The target is recombinase RecA from Thalassospira: MKNYIQAGSSLLFVNATGATIASGSPVVVGSQIGVAAVDIADGESGTVQMCDVFSLPKSAGSAIVQGDAVIFDVAASAFVPSSEAPAEGDIVGACTAWEAAESAATSVVVKINTGVGTVTPA

The starting nanobody, numbered sequentially along its chain: EVQLVESGGRLVRTGGSLRLSCAASGSISSIVQMGWFRQAPGKEREVVALITPSKEKSWHADFVKGRFTISRDNAKNTVYLQMNSLKPEDTAVYYCAARVNYAYDHYWGQGTQVTVSS

This is the structural model for those sequences.
């Protein structure tokens, strides 16, 4: 195949955030959520995982049920249940809760990019 | 790097009140959440209250609801925990915690002891 490039499980991400991205952190990639595979210094490139299951930050307040189409709250850098009203810039429909999480939980197990994400408009 | 310094823990009587404070310094612009956890002897650390600055939204655990209130002074990058109607079961080391953008884990303070006597 002339048009094959690579397997689609990870991509090379250029960090232009002004801060080091720690390994395991969620990273917004367009309308999808990646997970940094390594520490990525500002101005550097590093591998970001684009599939599979990770324990990622959750905002406390509401429980998440297994299978929920969780929203990524960009301002909080954390997931919230799909019942929350998304704010401008939040990623809706990209990820699925792999396990339930109680309302007090500060992390949730998520399968990333199970859907086509949408960036919430203004 | 974020540094957190708690203060205000002391001995109080049952039914008393106490206010804890936590001052944040360092890379404070990247903080996306702050809050209070507590750990009693022989028990696991548990979340007490959290605040998300960008949404001006707070959350309190059920066991302190109506008694404890988390608040934040944006000008000083300080969070507070107002503790009213204290009970002996509230005796614990109270830890300030902060989560920053692009970090996997929390930053923790060294803790402040709260003791509630009968």
């Amino acid at each position: 195949m002339k048009n094959y490039i690579q397997a689609g499980s990870s991509l090379l991400f250029v960090n232009a955030t002004g801060a080091t991205i720690a390994s395991g952190s969620p990273v917004v990639v367009g309308s999808q959520i990646g997970v940094a595979a390594v520490d990525i210094a500002d101005g550097e490139s590093g591998t970001v995982q684009m599939c599979d299951v990770f324990s990622l930050p959750k905002s406390a307040g509401s429980a998440i049920v297994q299978g929920d189409a969780v929203i990524f709250d960009v301002a909080a850098s954390a997931f919230v249940p799909s019942s929350e009203a998304p704010a401008e810039g939040d990623i809706v429909g990209a990820c699925t809760a792999w396990e339930a999480a109680e309302s007090a939980a500060t992390s949730v197990v998520v399968k990333i990019n199970t859907g086509v994400g949408t960036v919430t408009p203004a | 790097e974020v540094q957190l310094v708690e203060s205000g823990g002391r001995l109080v009587r049952t039914g008393g009140s106490l206010r804890l404070s936590c001052a944040a310094s360092g890379s404070i612009s990247s903080i996306v959440q702050m809050g209070w956890f507590r750990q009693a002897p022989g028990k696991e650390r548990e979340v007490v209250a959290l605040i998300t600055p960008s949404k001006e939204k707070s959350w309190h655990a059920d066991f302190v609801k109506g008694r404890f209130t988390i608040s934040r002074d944006n000008a000083k990058n300080t969070v507070y925990l107002q503790m009213n109607s204290l009970k002996p079961e509230d005796t614990a080391v109270y830890y300030c915690a902060a989560r920053v953008n692009y970090a996997y884990d929390h930053y923790w303070g060294q803790g402040t002891q709260v003791t509630v006597s009968s």

Every structure and binding outcome here is a prediction, with no measurement behind it.

Once valine stands in place of Tyr102 in CDR3, the binder is predicted to grip far more loosely than the starting design, our first template. The tyrosine rests against target Thr17 and Ile21, while its backbone hydrogen-bonds to target Ala22 and Ser25. With valine, no reliable pose emerges, perhaps because the short side chain cannot span this patch.

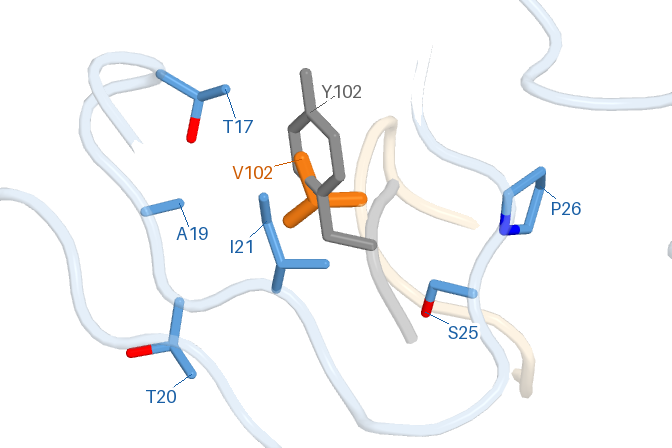
Valine (orange) in place of Tyr102 (gray), with target residues including Thr17, Ile21 and Ser25 in blue. Here and below, any dashes link polar atoms that lie close in one sampled model; the text goes by what most predictions agree on, which may be fewer bonds.

The design bearing leucine in place of Tyr102 underperforms the template in predicted binding. It too lacks a dependable pose, which suggests that a longer hydrocarbon alone cannot replace tyrosine.

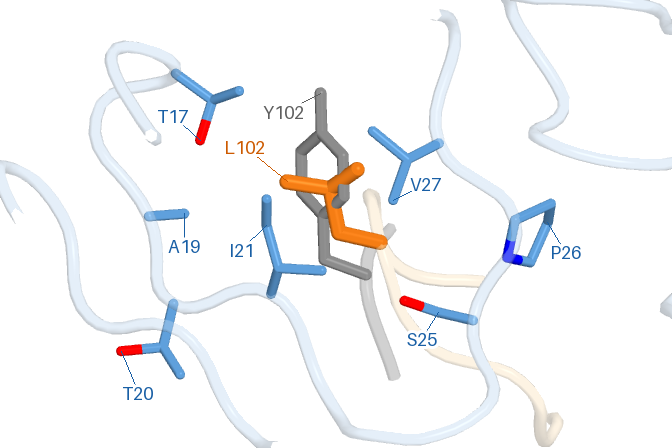
Leucine in place of Tyr102, near target Thr17, Ile21 and Val27.

Consider glutamine in place of Ala103 in CDR3, which is predicted to improve binding. Alanine only grazes target Ala22 and Ser25, whereas glutamine packs against the former and hydrogen-bonds through its backbone to the latter. The longer side chain may help seat the loop, and this design becomes the template.

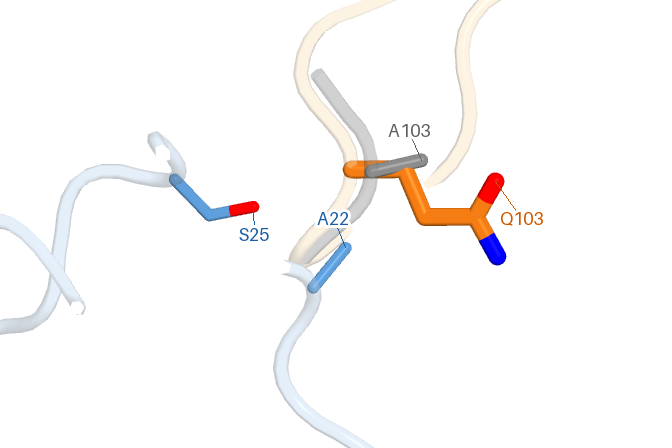
Glutamine in place of Ala103, beside target Ala22 and Ser25.

With tyrosine in place of Ser54 in CDR2 and asparagine in place of Arg99 in CDR3, the modelled complex seems far more loosely bound. In the template, Ser54 skims target Ala75, while Arg99 lies against target Pro57 and hydrogen-bonds to the target backbone at Ala76 and Ser77. The variant cannot be placed with confidence. Asparagine may be too short to bridge those sites, but either mutation could be responsible.

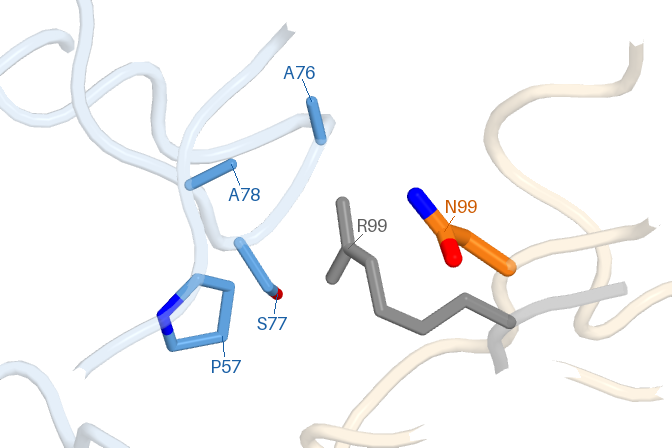
Asparagine in place of Arg99, near target Pro57, Ala76 and Ser77.

Given serine in place of Arg99 and asparagine in place of Tyr104, both in CDR3, the predicted interaction is badly undermined. The template's Tyr104 hydrogen-bonds to target Ser55 and lies along target Ser55, Leu56 and Pro57. Two large contacting side chains shrink at once and no convincing pose remains, so their effects cannot be separated.

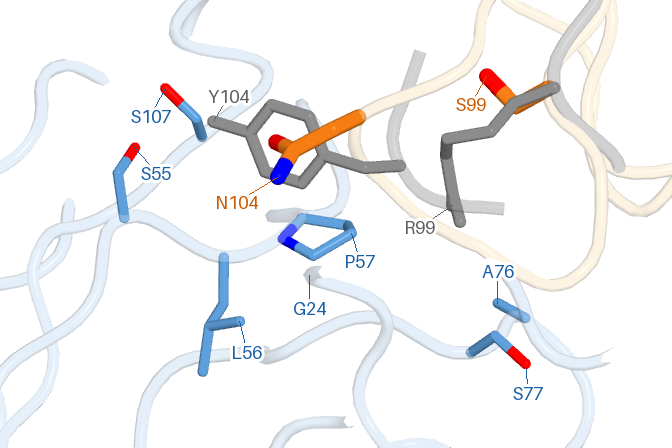
Serine in place of Arg99 and asparagine in place of Tyr104, overlaid on the template's pose near target Ser55, Pro57 and Ser77.

Once valine is put in place of Tyr104, the binder is expected to grip far more tightly. It gives up target Ser55 and Leu56, hydrogen bond included, and keeps the packing against target Pro57. Lost contacts do not explain a gain, though a compact nonpolar group may fit more easily beside the proline ring. This is the new template.

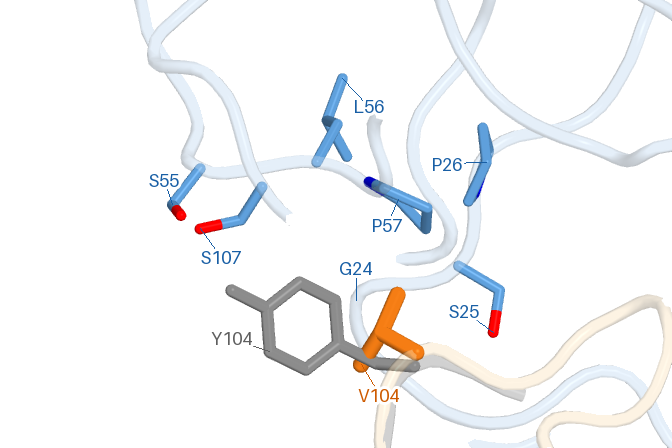
Valine in place of Tyr104, near target Ser25, Ser55 and Pro57.

The design carrying glutamine in place of Trp59 in CDR2 falls short of the template in computed binding. Both residues cover target Ala60 and Gly61, but only tryptophan reaches target Ala104, and its broad ring probably suits these small residues. Binder Gln103 and Val104 also lose contacts, and gains such as a salt bridge from Lys55 to target Asp90 do not compensate.

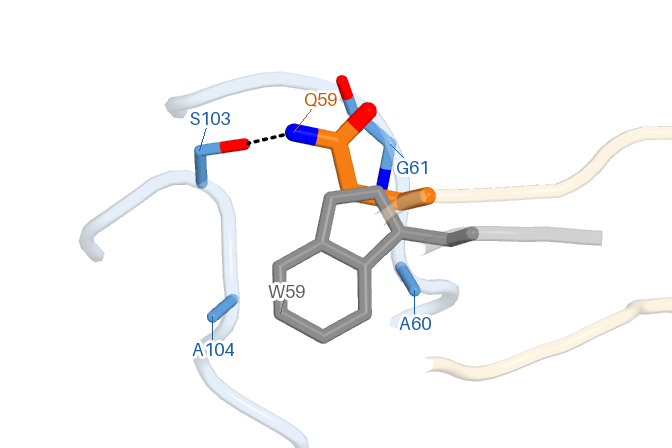
Glutamine in place of Trp59, beside target Ala60, Gly61 and Ala104.

Take tyrosine in place of Lys55 in CDR2, which is predicted to worsen binding greatly. Lysine forms a salt bridge with target Asp73; tyrosine offers a hydrogen bond instead and leans on target Ala75. A neutral donor appears to be a poor substitute for positive charge here.

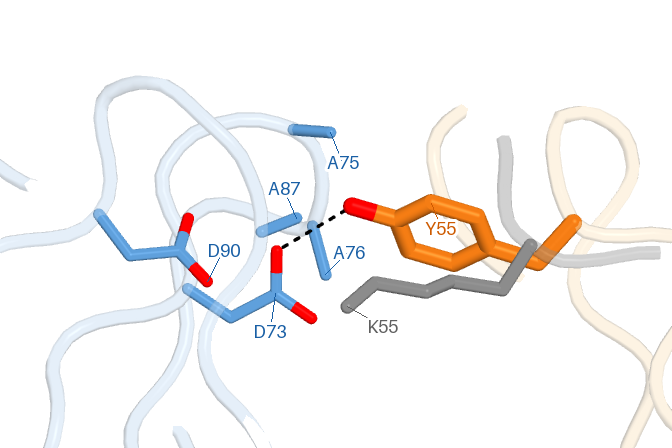
Tyrosine in place of Lys55, near target Asp73, Ala75 and Asp90.

With threonine in place of Val32 in CDR1, the modelled complex seems more loosely bound. Valine sits against target Ala76 and Ser77, while threonine keeps only Ala76 and hydrogen-bonds to its backbone. Binder Arg99 trades its bonds to those two residues for one to the backbone of target Thr106, so the new hydroxyl may be competing with the arginine.

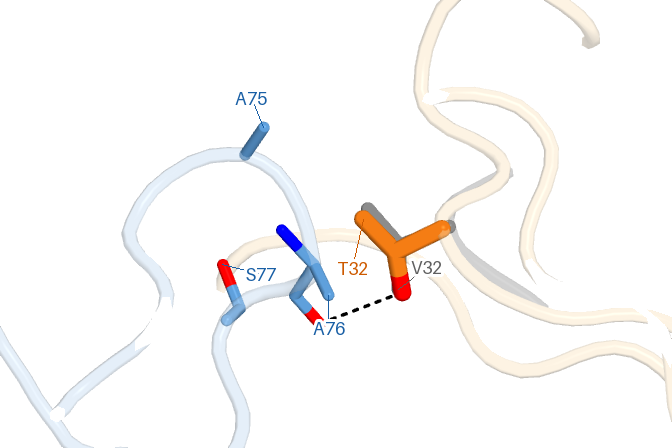
Threonine in place of Val32, beside target Ala75, Ala76 and Ser77.

Owing to glutamate in place of Gln33 in CDR1 and proline in place of Ser54 in CDR2, the predicted interaction is strongly reinforced. Glutamate, like glutamine, only brushes target Lys58, and now also target Thr106. Proline keeps the packing on target Ala75 that serine has in this template. Nearby, Thr52 settles against target Ala76, and Lys55 against target Asp73 and Ala75. Proline may stiffen CDR2 and glutamate may attract Lys58, but neither is tested alone. Both pass into the template.

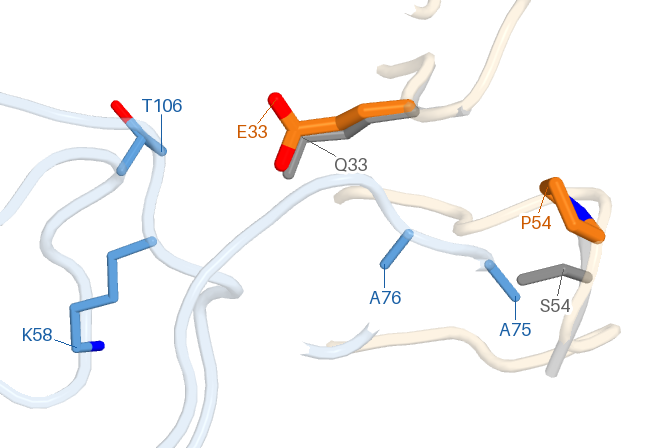
Glutamate in place of Gln33 and proline in place of Ser54, near target Lys58, Ala75 and Thr106.

The design bearing histidines in place of Trp59 and Arg99 is predicted to bind far less well than the template. His59 retains only target Gly61. His99 packs against target Pro57 and Ser77 and still bonds to the target backbone at Ala76, but no longer at Ser77. Other CDR2 packing is lost as new contacts form elsewhere, suggesting that the smaller side chains let the binder shift.

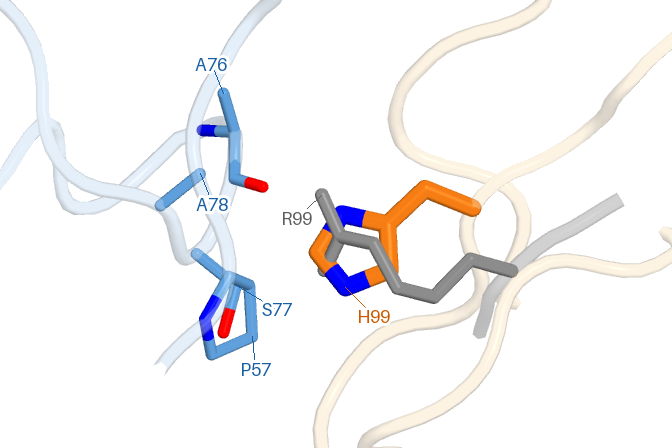
Histidine in place of Arg99, near target Pro57, Ala76 and Ser77.

Consider glutamine in place of Tyr102, which leaves predicted binding about the same. It preserves the backbone hydrogen bonds and the packing against target Thr17 and Ile21, and adds hydrogen bonds to Thr17 and the target backbone at Ala19 and Thr20. Set beside valine and leucine, this suggests that reach and a polar tip matter more than a ring. The template keeps tyrosine.

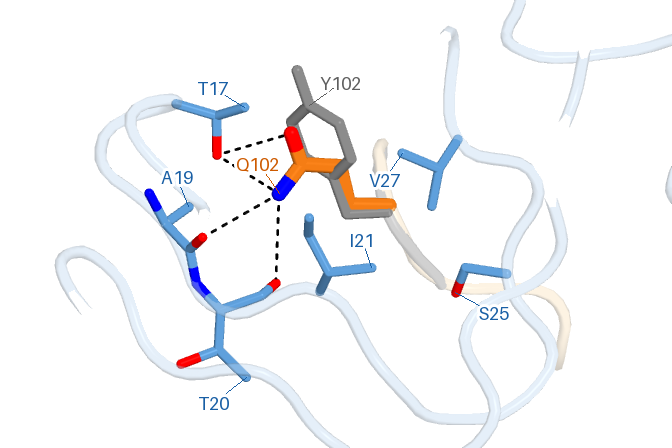
Glutamine in place of Tyr102, among target Thr17, Ala19, Thr20 and Ile21.

With tryptophan in place of Val32, the computed complex seems much more loosely bound. Tryptophan bonds to the backbone of target Ala76 and packs there and on target Ala78, leaving target Ser77. Binder Arg99 picks up target Lys58 and Thr106, but binder Thr52, Pro54 and Lys55 all lose packing, as though the bulky ring props CDR2 away.

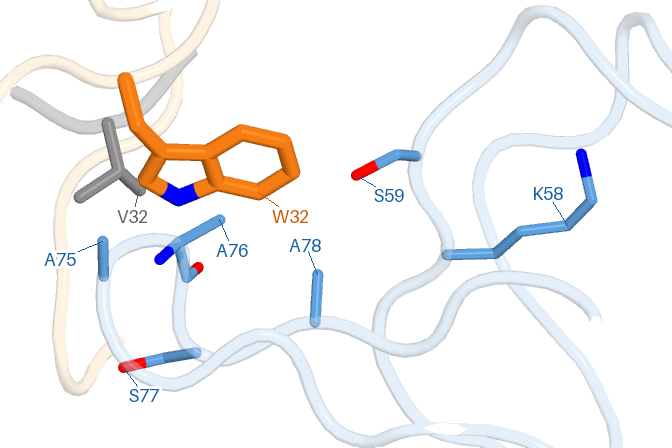
Tryptophan in place of Val32, near target Ala76, Ser77 and Ala78.

Given isoleucine in place of Val104, the predicted interaction is essentially undisturbed. Valine by now touches target Ser25 as well as Pro57, and isoleucine adds target Gly24. There seems to be room for the extra carbon but little reward, and valine stays.

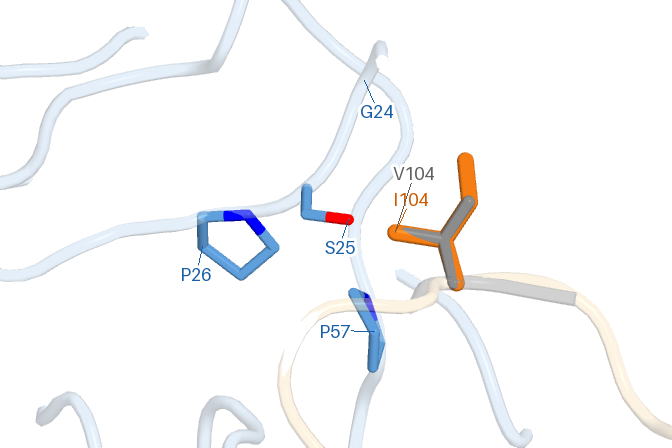
Isoleucine in place of Val104, beside target Gly24, Ser25 and Pro57.

Once alanine stands in place of Arg99 and leucine in place of Val104, the binder is expected to grip far more loosely. No trustworthy pose results. Alanine cannot supply arginine's hydrogen bonds, a plausible cause, although leucine may also fit poorly against target Ser25 and Pro57.

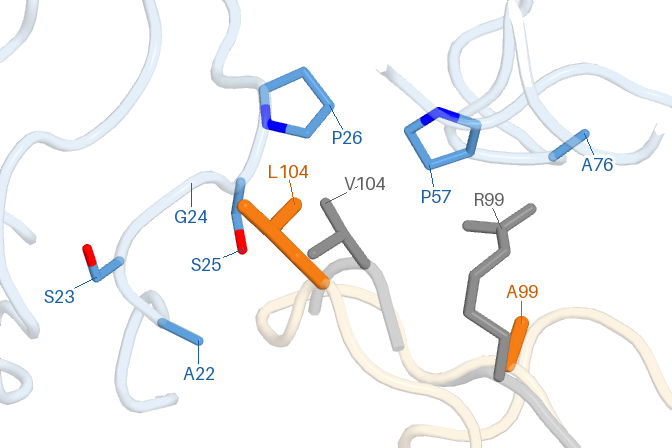
Alanine in place of Arg99 and leucine in place of Val104, overlaid on the template's pose near target Ser25, Pro57 and Ala76.

The design bearing valine in place of Pro53 in CDR2 and glycine in place of Gln103 falls far below the template in predicted binding. Pro53 has no lasting contact, and valine scarcely reaches target Ala75. Glycine loses the backbone bond to target Ser25, and packing by binder Thr52, Pro54 and Lys55 is reduced. Both mutations add backbone freedom, so either might unsettle its loop.

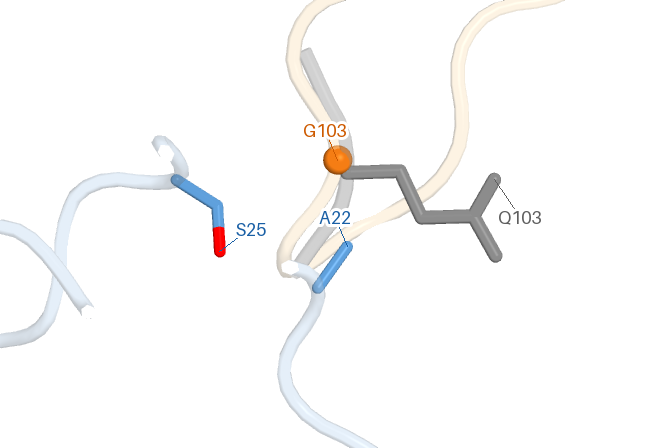
Glycine in place of Gln103, beside target Ala22 and Ser25.

Take aspartate in place of Trp59 together with valine in place of Tyr102, a pairing predicted to worsen binding sharply. Aspartate loses target Ala104. Valine keeps the backbone bonds but exchanges target Thr17 and Ile21 for Ala19, and binder Asn101 loses its hydrogen bond to target Ser77. Both mutations probably contribute, judging by the single changes at these positions.

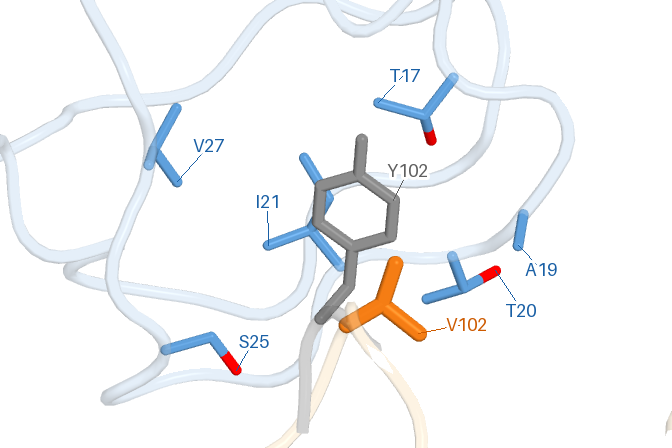
Valine in place of Tyr102, near target Thr17, Ala19 and Ile21.

The best design carries Glu33, Pro54, Gln103 and Val104, has a confidently modelled interface, and is predicted to bind far better than the start: EVQLVESGGRLVRTGGSLRLSCAASGSISSIVEMGWFRQAPGKEREVVALITPPKEKSWHADFVKGRFTISRDNAKNTVYLQMNSLKPEDTAVYYCAARVNYQVDHYWGQGTQVTVSS

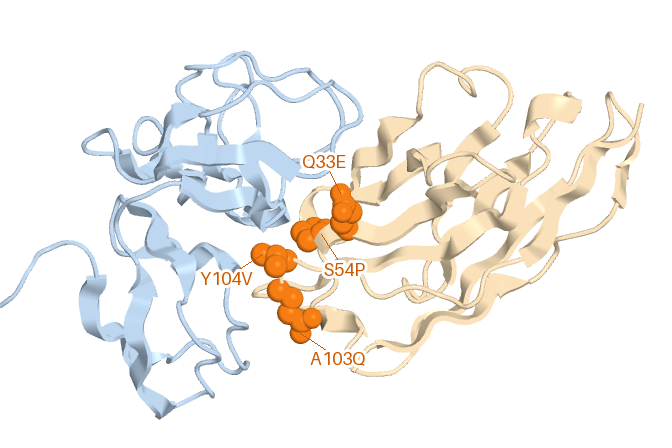
The final complex, with the target pale blue, the binder pale orange and side chains that differ from the start as orange spheres.

The predictions favor a binder that surrounds the target's Asp73 to Ser77 stretch: a small nonpolar residue at 32, a positive charge at 55, and hydrogen bonds from Asn101 and Arg99, though neither of those two is mutated alone. They also favor a broad ring at binder position 59, a long, polar-tipped side chain at 102, glutamine at 103, and valine or isoleucine at 104 against target Pro57. Glu33 and Pro54 are favored as a pair. They argue against bulk or a hydroxyl at 32, losing the charge at 55, shrinking 59 or 99, aliphatic residues at 102 and, more tentatively, added loop flexibility.